Biochemist: The target is a DUF3969 family protein from Acinetobacter: MNNLDLISKLEKIGQLPPERSQDVDDFPLEEFDQHLQSFELPITLEIAKRLIKLSPPSNTGCFGVEWAILHLIESLNVQQLQDLIAHSEQNEVVDLLSIRLKNYLKKNNGEA

The starting antibody Fv, numbered sequentially along each chain, is: VH: DVQLQESGPSLVKPSQTLSLTCSVTGDLTRIYLWSWIRKFPGNRLEYMGYVDFTEERHYNPSLKSRISITRDTSKNQYYLDLNSVTTEDTATYYCANYTFDYWGQGTLVTVSA VL: DIVLTQSPATLSVTPGNSVSLSCRASQSVGKFLHWYQQKSHESPRLLIKAGKVAESGIPSRFSGSGSGTDFTLSINSVETEDFGMYFCQQGVQEPGTFGGGTKLEIK

This is the structural model for those sequences.
Amino acid sequence: MNNLDLISKLEKIGQLPPERSQDVDDFPLEEFDQHLQSFELPITLEIAKRLIKLSPPSNTGCFGVEWAILHLIESLNVQQLQDLIAHSEQNEVVDLLSIRLKNYLKKNNGEA
Amino acid sequence: DVQLQESGPSLVKPSQTLSLTCSVTGDLTRIYLWSWIRKFPGNRLEYMGYVDFTEERHYNPSLKSRISITRDTSKNQYYLDLNSVTTEDTATYYCANYTFDYWGQGTLVTVSA
Amino acid sequence: DIVLTQSPATLSVTPGNSVSLSCRASQSVGKFLHWYQQKSHESPRLLIKAGKVAESGIPSRFSGSGSGTDFTLSINSVETEDFGMYFCQQGVQEPGTFGGGTKLEIK
């Protein structure tokens, strides 16, 4: 199954629900996470734009599955990550990515 | 709701392997990612590691050579093995979910000759 | 490595008075700083997520503030059940690290 098939399957399942919401009970989290682990790296910016929308809302989580989304997106280069953050609606993964990229750039700019 | 219970020996001798089990009950327990944390005398907390849904291991680098975390999803159990223990491994061991909002009761393990 | 420094190490307070507990991060954690309470013989309990979002069932006397590197947990009118250990934890970098804790004790 290629990456385009995988992202389509995830979108059919839907956005990760907050772990404390009632929607978690019926959400196929194990299947969702298994699909995330099946991606071949690096992913494309187009797939990342689709993936990041599947994050739970800001200030929520989904049992750590949202970190699998984050790790896939972090296979992008810095310019792609900056573009993704600039054009994405706020959610938990965008919030995490933003601070992690800021810290990475601060560290590496100081080392150049 | 989720409930966690750690079990295993309370006393382990130096150089042996410390082996603990986390038994998880409640709704959606198979889909949670569970981790191990320990609290030393003096109240310092140390994250130890977890295993994800694909059986990939995520360990604290300070423990990586000695630690093994595994799971049996059919039993909803998560296992910690810590090899070659010393008295410095005396601690209360907890299982908790990946985001640390569900914790077990903890089990005190003393490493002593 | 992100190091979290909590101060003071011990805070003695008379019930009814208010206190503030400090957590400082060696590098920015944005909003991803969480506060835990651990009473004697109990497991840690999440109080405040994301610097300021109180968990369900947490008394309103608990509040969190700050972002980036400097965070504060405030307890307004401390009650006898509030005595125990308080830990901060960062959720930005794996492994997630904990502060050294603040012991809140009766004066």
């Amino acid at each position: 199954m290629n990456n385009l098939d995988l992202i389509s399957k995830l979108e059919k399942i839907g956005q990760l629900p907050p772990e404390r919401s009632q929607d978690v009970d019926d959400f196929p989290l194990e299947e969702f996470d298994q699909h995330l682990q099946s991606f071949e790296l690096p992913i494309t910016l187009e797939i990342a734009k689709r993936l990041i929308k599947l994050s739970p809302p800001s200030n929520t989580g989904c049992f750590g599955v949202e970190w699998a989304i984050l790790h896939l997106i972090e296979s992008l280069n810095v310019q792609q990550l900056q573009d993704l953050i600039a054009h994405s609606e706020q959610n938990e993964v965008v919030d995490l990515l933003s601070i992690r990229l800021k810290n990475y750039l601060k560290k590496n700019n100081g080392e150049a | 709701d989720v409930q966690l219970q750690e079990s295993g020996p309370s006393l382990v001798k130096p150089s042996q392997t410390l082996s603990l089990t986390c038994s998880v009950t409640g709704d959606l327990t198979r889909i949670y990612l569970w981790s191990w944390i320990r609290k030393f005398p003096g109240n310092r907390l140390e994250y130890m590691g977890y295993v994800d849904f694909t059986e990939e291991r995520h360990y604290n680098p300070s423990l990586k050579s000695r630690i093994s975390i595994t799971r049996d999803t059919s039993k909803n159990q998560y296992y910690l093995d810590l090899n070659s223990v010393t008295t410095e491994d005396t601690a209360t061991y907890y299982c908790a979910n990946y985001t640390f909002d569900y914790w077990g009761q903890g089990t005190l393990v003393t490493v002593s000759a | 490595d992100i190091v979290l420094t909590q101060s003071p190490a011990t805070l003695s307070v008379t019930p009814g008075n208010s206190v503030s507990l400090s957590c400082r991060a060696s590098q920015s954690v944005g909003k991803f700083l969480h506060w835990y309470q651990q009473k004697s013989h109990e497991s840690p309990r999440l109080l405040i997520k994301a610097g300021k979002v109180a968990e369900s069932g947490i008394p309103s006397r608990f509040s969190g503030s700050g972002s980036g590197t400097d965070f504060t947990l405030s307890i307004n009118s401390v009650e006898t059940e509030d005595f125990g250990m308080y830990f901060c934890q960062q959720g930005v970098q794996e492994p997630g690290t904990f502060g050294g804790g603040t012991k809140l004790e009766i004066k």

Structural biologist: All structures and outcomes here are computed, not measured.

Biochemist: Take heavy p.Leu28Ile and p.Tyr32Arg with light p.Val29Arg. Leu28 has no steady partner, Tyr32 rests against target Phe63, and Val29 grazes target Ile99. True or false: the predictions favor this variant.

Structural biologist: False; it fares far worse. No reliable pose emerges, so contacts cannot explain why.

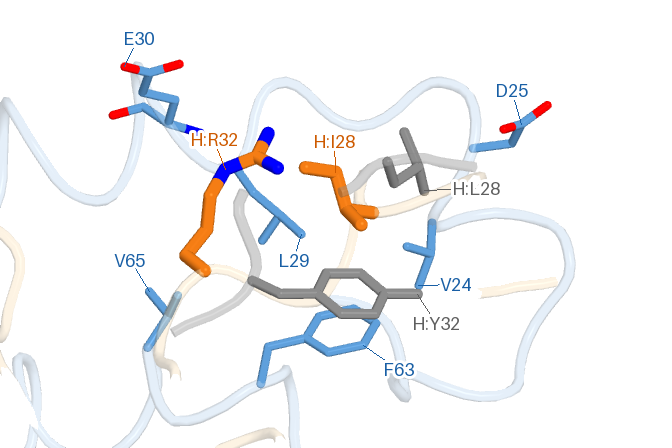
Heavy p.Tyr32Arg and p.Leu28Ile overlaid on the earlier pose near target Asp25, Leu29 and Phe63, with old side chains gray, new ones orange and target residues blue. Dashes in these pictures mark polar contacts in a single prediction; the discussion ignores those that don't recur across predictions.

Biochemist: Heavy Asp101 forms a salt bridge with target Arg20. Light Phe32 covers target Glu92, Asp95, Leu96 and Ile99, and light Val92 meets Ile99 and makes a backbone hydrogen bond with target Arg100. With heavy p.Asp101Glu and light p.Phe32Leu and p.Val92Ala, does predicted binding hold steady?

Structural biologist: No, it falls sharply, and the pose is uncertain. The smaller light-chain residues may leave that helix poorly covered.

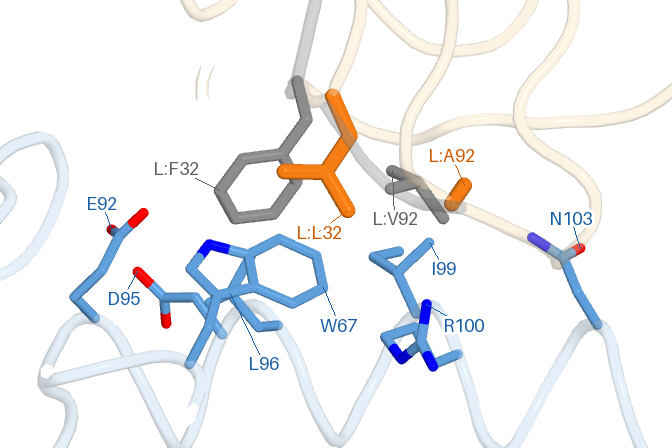
Light p.Phe32Leu and p.Val92Ala near target Leu96, Ile99 and Arg100.

Biochemist: Evaluate heavy p.Ile31Gly with light p.Lys49Asn and p.Val92Ser. Ile31 has no steady partner, Lys49 skims target Glu19 and Asn59, and Val92 meets target Ile99.

Structural biologist: A far worse predicted binder, without a trustworthy pose. Serine may suit Ile99 poorly, but nothing isolates it.

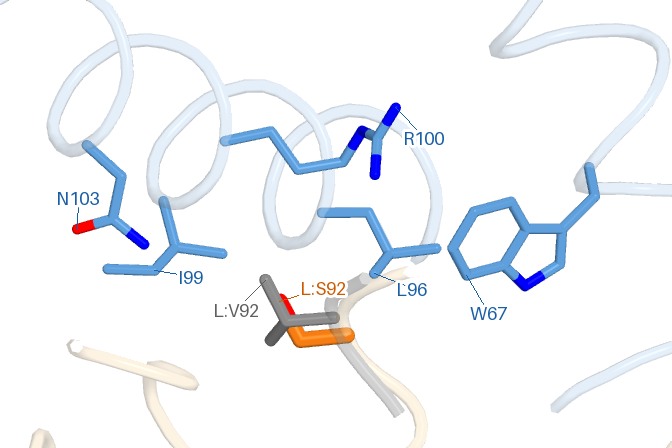
Light p.Val92Ser overlaid on the earlier pose near target Ile99 and Arg100.

Biochemist: Better, worse or tie for heavy p.Thr54Ile with light p.Val92Asp? Thr54 touches target Gln37, and Val92 target Ile99.

Structural biologist: Much worse in the prediction, with no dependable pose. Burying a charge against Ile99 could be costly.

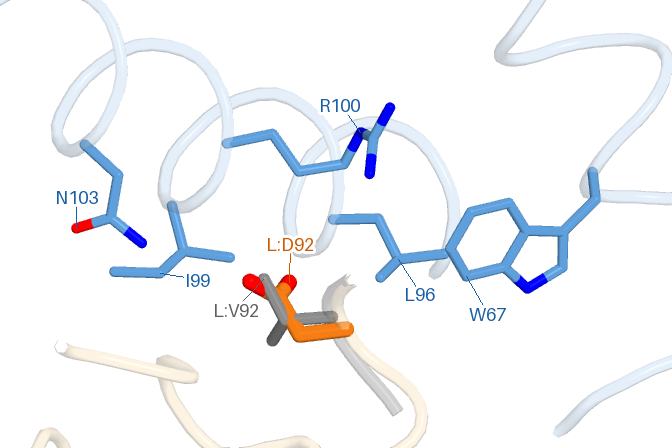
Light p.Val92Asp overlaid on the earlier pose near target Ile99 and Arg100.

Biochemist: Heavy Tyr32 touches target Phe63, and light Gly91 brushes target Trp67 and Leu96. Is it true that heavy p.Tyr32Ile with light p.Gly91Tyr favors predicted binding?

Structural biologist: No, it is about unchanged, so the starting design remains our template. Ile32 keeps the Phe63 contact, Tyr91 lies against Trp67, and heavy Arg30 pairs with target Glu30. Why these additions bring no gain is unclear.

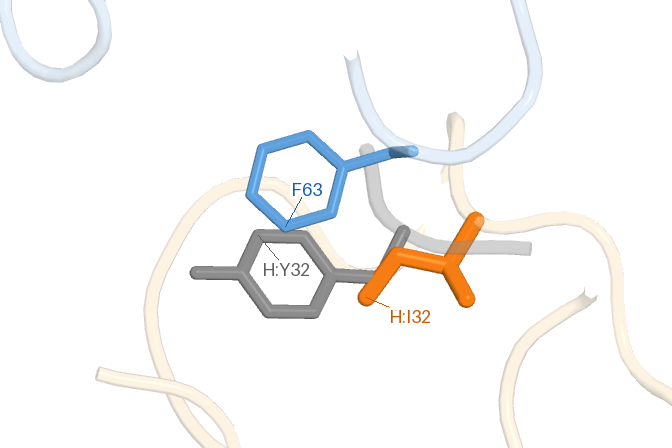
Heavy p.Tyr32Ile beside target Phe63.

Biochemist: Suppose the only differences are heavy p.Asp52Glu, p.Glu56Val and p.Thr99Ser. Asp52 and Glu56 lack steady partners, and Thr99 grazes target Glu19, Gly64 and Glu66. Does predicted binding stay the same?

Structural biologist: No, it increases, and this becomes the template. Glu52 hydrogen-bonds to target Gln37, though close to the like-charged Asp33. Val56 brushes Gln37, and Ser99 hydrogen-bonds to Glu19. The new bonds and shedding a negative charge near an acidic surface may all contribute.

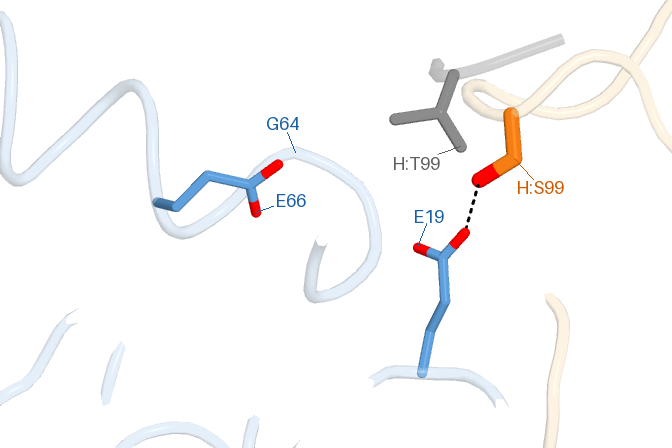
Heavy p.Thr99Ser near target Glu19, Gly64 and Glu66.

Biochemist: How do you rate light p.Gly30Val and p.Val53Thr? Gly30 skims target Ile99, while Val53 has no steady contact.

Structural biologist: A far worse predicted binder. Val30 settles against Ile99 and Thr53 stays unengaged, but the heavy chain loses its bond to target Gln37 and contacts with Leu29 and Gln34. Extra bulk may shift the whole Fv.

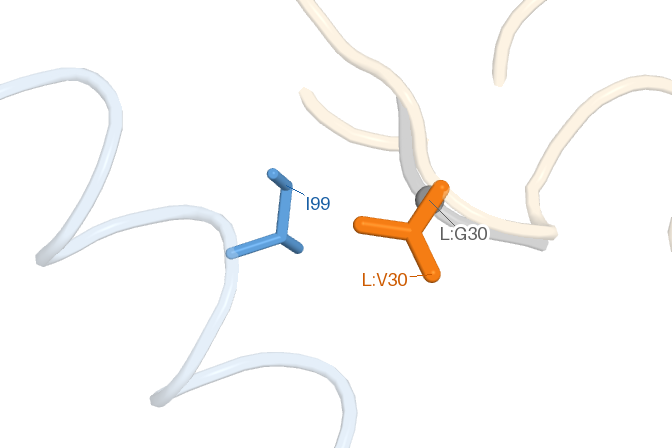
Light p.Gly30Val beside target Ile99.

Biochemist: Tag heavy p.Arg30Ala and p.Tyr32Ser with light p.Phe32Tyr. In the template, Arg30 pairs with target Asp25 and hydrogen-bonds to the target's Glu19 backbone. Heavy Tyr32 meets target Phe63, and light Phe32 covers the Leu96 patch.

Structural biologist: Worse, as modelled. Light Tyr32 adds a hydrogen bond to target Glu92, but Ala30 and Ser32 only graze Phe63. Losing the arginine's bonds and the heavy-chain ring probably outweighs that addition.

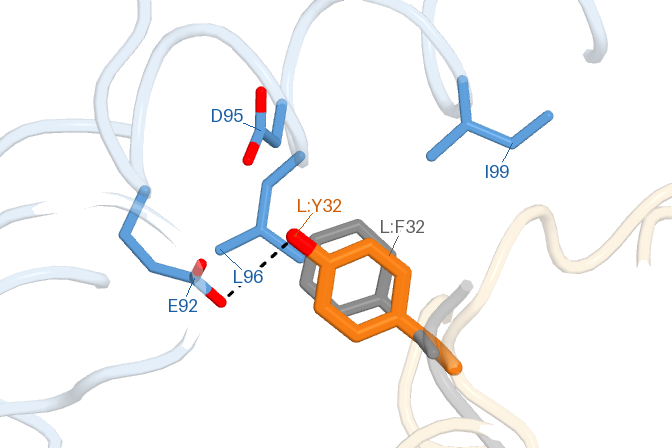
Light p.Phe32Tyr near target Glu92, Asp95, Leu96 and Ile99.

Biochemist: Heavy Phe53 contacts target Leu29, Asp33 and Val65; light Val92 and Glu94 touch target Ile99 and Trp67, respectively. True or false: heavy p.Phe53Leu with light p.Val92Phe and p.Glu94Leu helps predicted binding.

Structural biologist: False; it drops steeply. The placement is too uncertain to assign a cause.

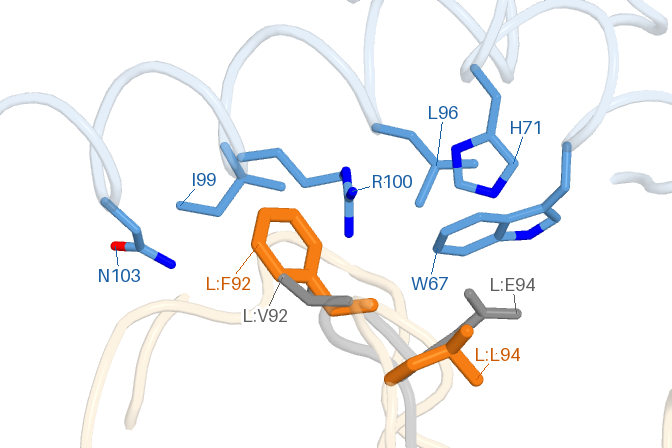
Light p.Val92Phe and p.Glu94Leu overlaid on the earlier pose near target Trp67, His71 and Ile99.

Biochemist: Would heavy p.Arg30Trp and p.Tyr98Thr with light p.Gln27Ile leave predicted binding unchanged? Arg30 holds target Asp25, Tyr98 lies over target Phe63 and Gly64, and Gln27 brushes target Asn103.

Structural biologist: No, it decreases greatly. Ile27 fits against Asn103, but Trp30 finds no steady partner and Thr98 scarcely reaches the loop. Bulk apparently cannot replace the arginine's charge, and the lost ring may matter too.

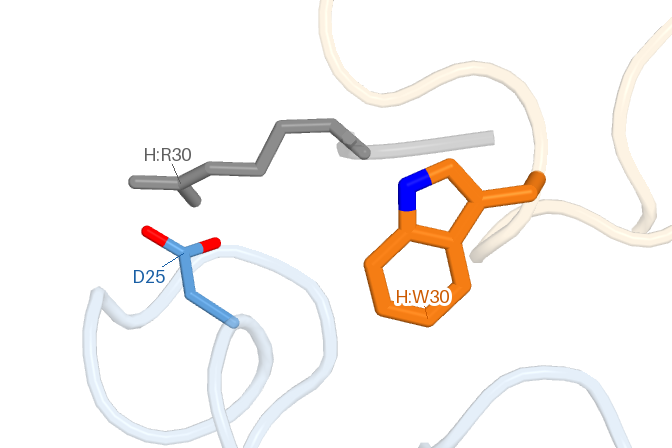
Heavy p.Arg30Trp near target Asp25, with the old binder overlaid on the new pose.

Biochemist: Assess heavy p.Arg30Gly and p.Asp101Asn with light p.Phe32Leu. The old residues engage target Asp25, Arg20 and the Leu96 patch, respectively.

Structural biologist: A far worse predicted binder, with no credible pose. Removing both salt bridges and the ring plausibly leaves too little anchoring.

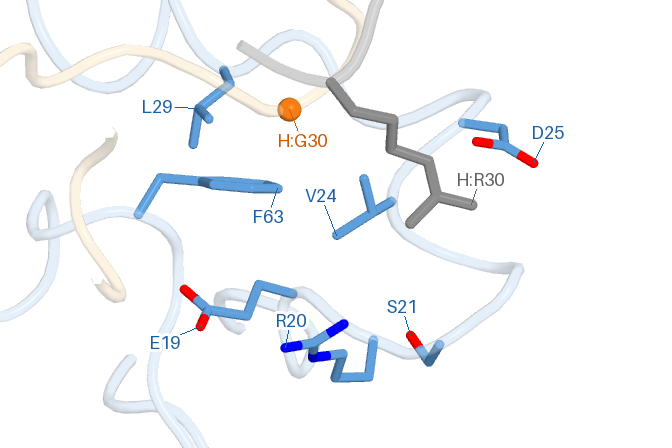
Heavy p.Arg30Gly overlaid on the earlier pose near target Glu19, Asp25 and Phe63.

Biochemist: Better, worse or tie for heavy p.Arg30Gln and p.Leu33Ile? Arg30 bonds to target Asp25 and Glu19, and Leu33 touches target Phe63.

Structural biologist: The prediction is worse. Gln30 just grazes Phe63, and Ile33 meets target Gly64. A neutral amide cannot form the salt bridge, which likely matters.

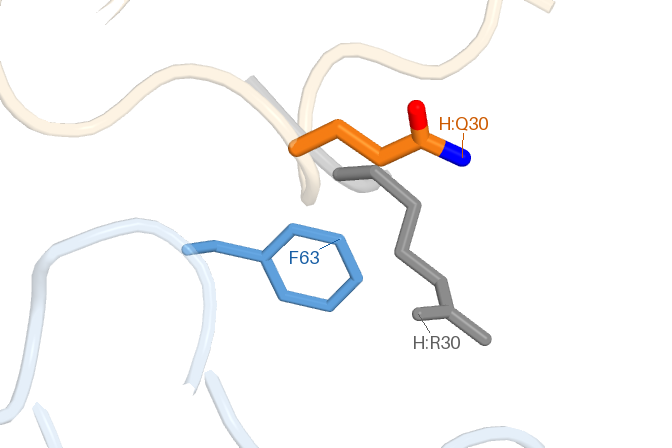
Heavy p.Arg30Gln near target Phe63, with the old binder overlaid on the new pose.

Biochemist: Heavy Phe53 contacts target Leu29, Asp33 and Val65, and light Phe32 spans target Glu92, Asp95, Leu96 and Ile99. True or false: heavy p.Phe53Lys with light p.Phe32Tyr favors predicted binding.

Structural biologist: True, and it becomes the template. Light Tyr32 hydrogen-bonds to Glu92, Lys53 brushes target Glu30, and heavy Tyr32 now reaches Val65 and bonds to Asp33, though the bonds from heavy Glu52 and Ser99 go. A hydroxyl and a positive charge plausibly suit these acidic patches, but their contributions cannot be separated.

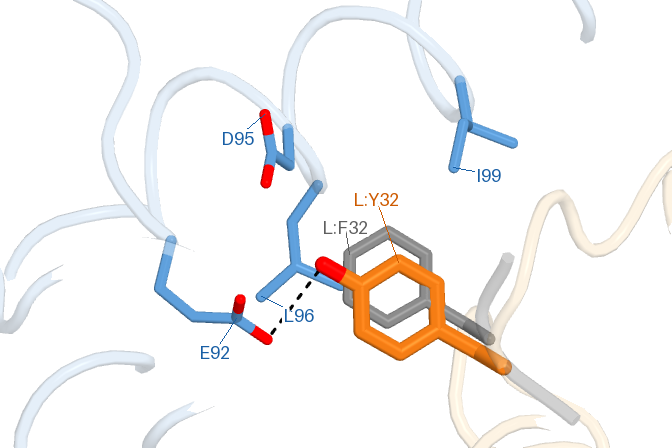
Light p.Phe32Tyr beside target Glu92, Asp95, Leu96 and Ile99.

Biochemist: Does predicted binding remain the same with heavy p.Asp101Ser and light p.Gly91Leu? Asp101 pairs with target Arg20, and Gly91 skims target Trp67 and Leu96.

Structural biologist: No, it decreases. Ser101 hardly reaches Arg20, and Leu91 only brushes Trp67. The lost salt bridge is a likely cause, although light Glu94 gains one with target Arg100.

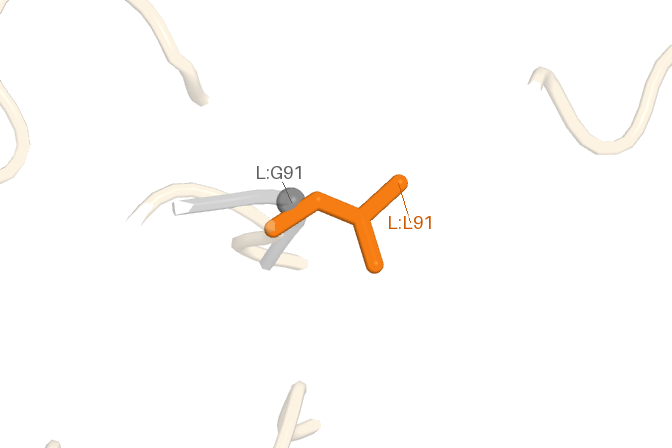
Close-up of light p.Gly91Leu, with no target residue near enough to draw.

Biochemist: Evaluate light p.Tyr32Phe and p.Val92Tyr. Tyr32 bonds to target Glu92, while Val92 contacts target Ile99 and Arg100.

Structural biologist: A worse predicted binder. Phe32 covers the patch but cannot make that bond. Tyr92 adds packing with Arg100 and a hydrogen bond to target Asn103, evidently without compensating. The missing hydroxyl or the larger residue at 92 could be responsible.

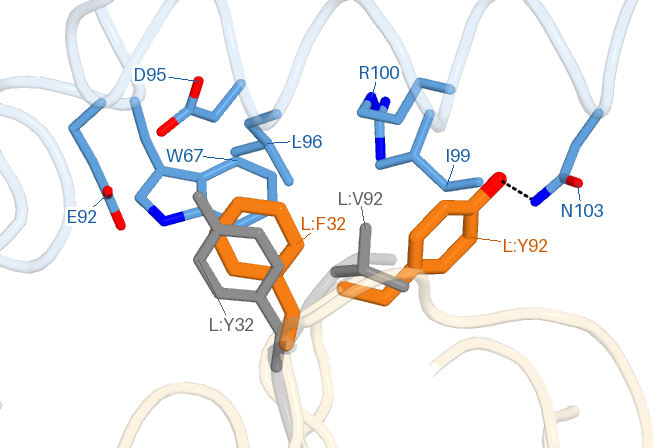
Light p.Val92Tyr and p.Tyr32Phe near target Glu92, Ile99, Arg100 and Asn103.

Biochemist: Which tag fits light p.Ser28Thr, p.Val92Leu and p.Glu94Met? Ser28 makes a backbone hydrogen bond with target Asn103, Val92 meets target Ile99, and Glu94 target Trp67.

Structural biologist: Worse, by prediction. Those contacts all survive, and Leu92 also leans on target Arg100, so the contacts don't explain the decline.

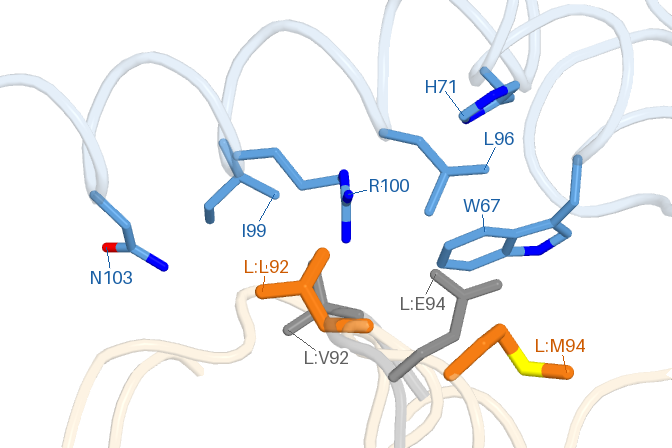
Light p.Val92Leu and p.Glu94Met near target Trp67, His71, Ile99 and Arg100.

Biochemist: Heavy Tyr98 covers target Phe63 and Gly64 and hydrogen-bonds to Trp67; light Pro95 has no steady contact. True or false: heavy p.Tyr98Phe with light p.Pro95Ile favors predicted binding.

Structural biologist: True, so it becomes the template. Phe98 nestles against Gly64 and Trp67, heavy Ser99 regains target Glu19, and light Glu94 reaches target His71. The ring seems to matter more than its hydroxyl, though Ile95, still unengaged, might help by reshaping its loop.

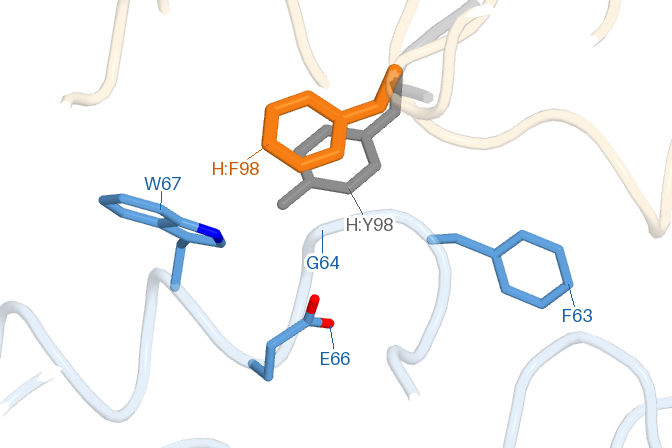
Heavy p.Tyr98Phe near target Phe63, Gly64 and Trp67.

Biochemist: With heavy p.Arg30Ser and p.Thr54Ile and light p.Tyr32Ile, is predicted binding unchanged? The old residues bond to target Asp25, Asp33 and Glu92, respectively.

Structural biologist: No, it falls. Ser30 merely grazes target Phe63, Ile54 touches Glu30 and Asp33, and Ile32 retains only Leu96 and Ile99. Light Lys31 also loses Glu92. Giving up polar bonds to these acids probably hurts.

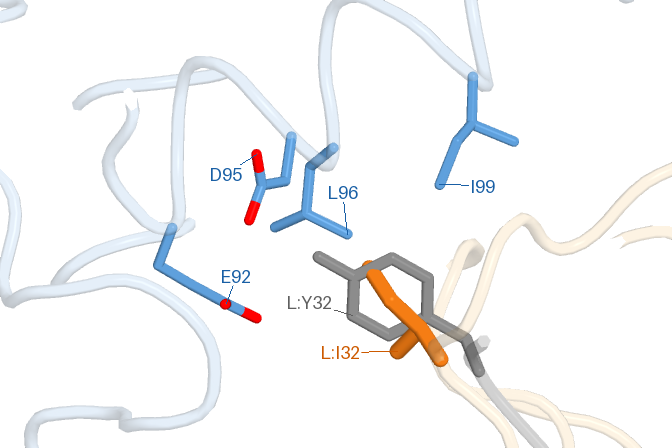
Light p.Tyr32Ile near target Glu92, Asp95, Leu96 and Ile99.

Biochemist: Which design comes out best overall?

Structural biologist: The template carrying heavy p.Asp52Glu, p.Phe53Lys, p.Glu56Val, p.Tyr98Phe and p.Thr99Ser with light p.Phe32Tyr and p.Pro95Ile. It is predicted to bind far better than the start, with a confidently modelled interface: VH: DVQLQESGPSLVKPSQTLSLTCSVTGDLTRIYLWSWIRKFPGNRLEYMGYVEKTEVRHYNPSLKSRISITRDTSKNQYYLDLNSVTTEDTATYYCANFSFDYWGQGTLVTVSA VL: DIVLTQSPATLSVTPGNSVSLSCRASQSVGKYLHWYQQKSHESPRLLIKAGKVAESGIPSRFSGSGSGTDFTLSINSVETEDFGMYFCQQGVQEIGTFGGGTKLEIK

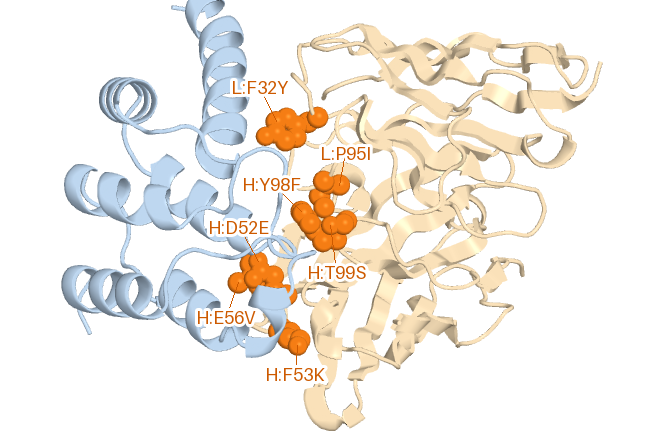
The final complex, with target pale blue, binder pale orange and side chains differing from the start as orange spheres.

Biochemist: What does this target want from a binder?

Structural biologist: The predictions favor complementary charges around aromatic contacts. On the heavy chain, that means Arg30 for target Asp25, Asp101 for target Arg20, and small hydroxyl residues at 54 and 99 for target Asp33 and Glu19. Heavy Tyr32 spans the target's Leu29, Phe63 and Val65 patch, and Phe98 covers target Gly64 and Trp67.

On the light chain, they favor Lys31 for target Glu92 and Asp95, Tyr32 to bond Glu92 while covering Leu96 and Ile99, and a compact Val92 against Ile99. Light Glu55 pairs with target Arg20, and Glu94 with target His71 and Arg100.

They disfavor variants that replace heavy Arg30 or Asp101, remove the ring at light 32 or heavy 98, or alter light Val92 or Gly30. Mutations always come in groups here, so each positional preference remains an inference.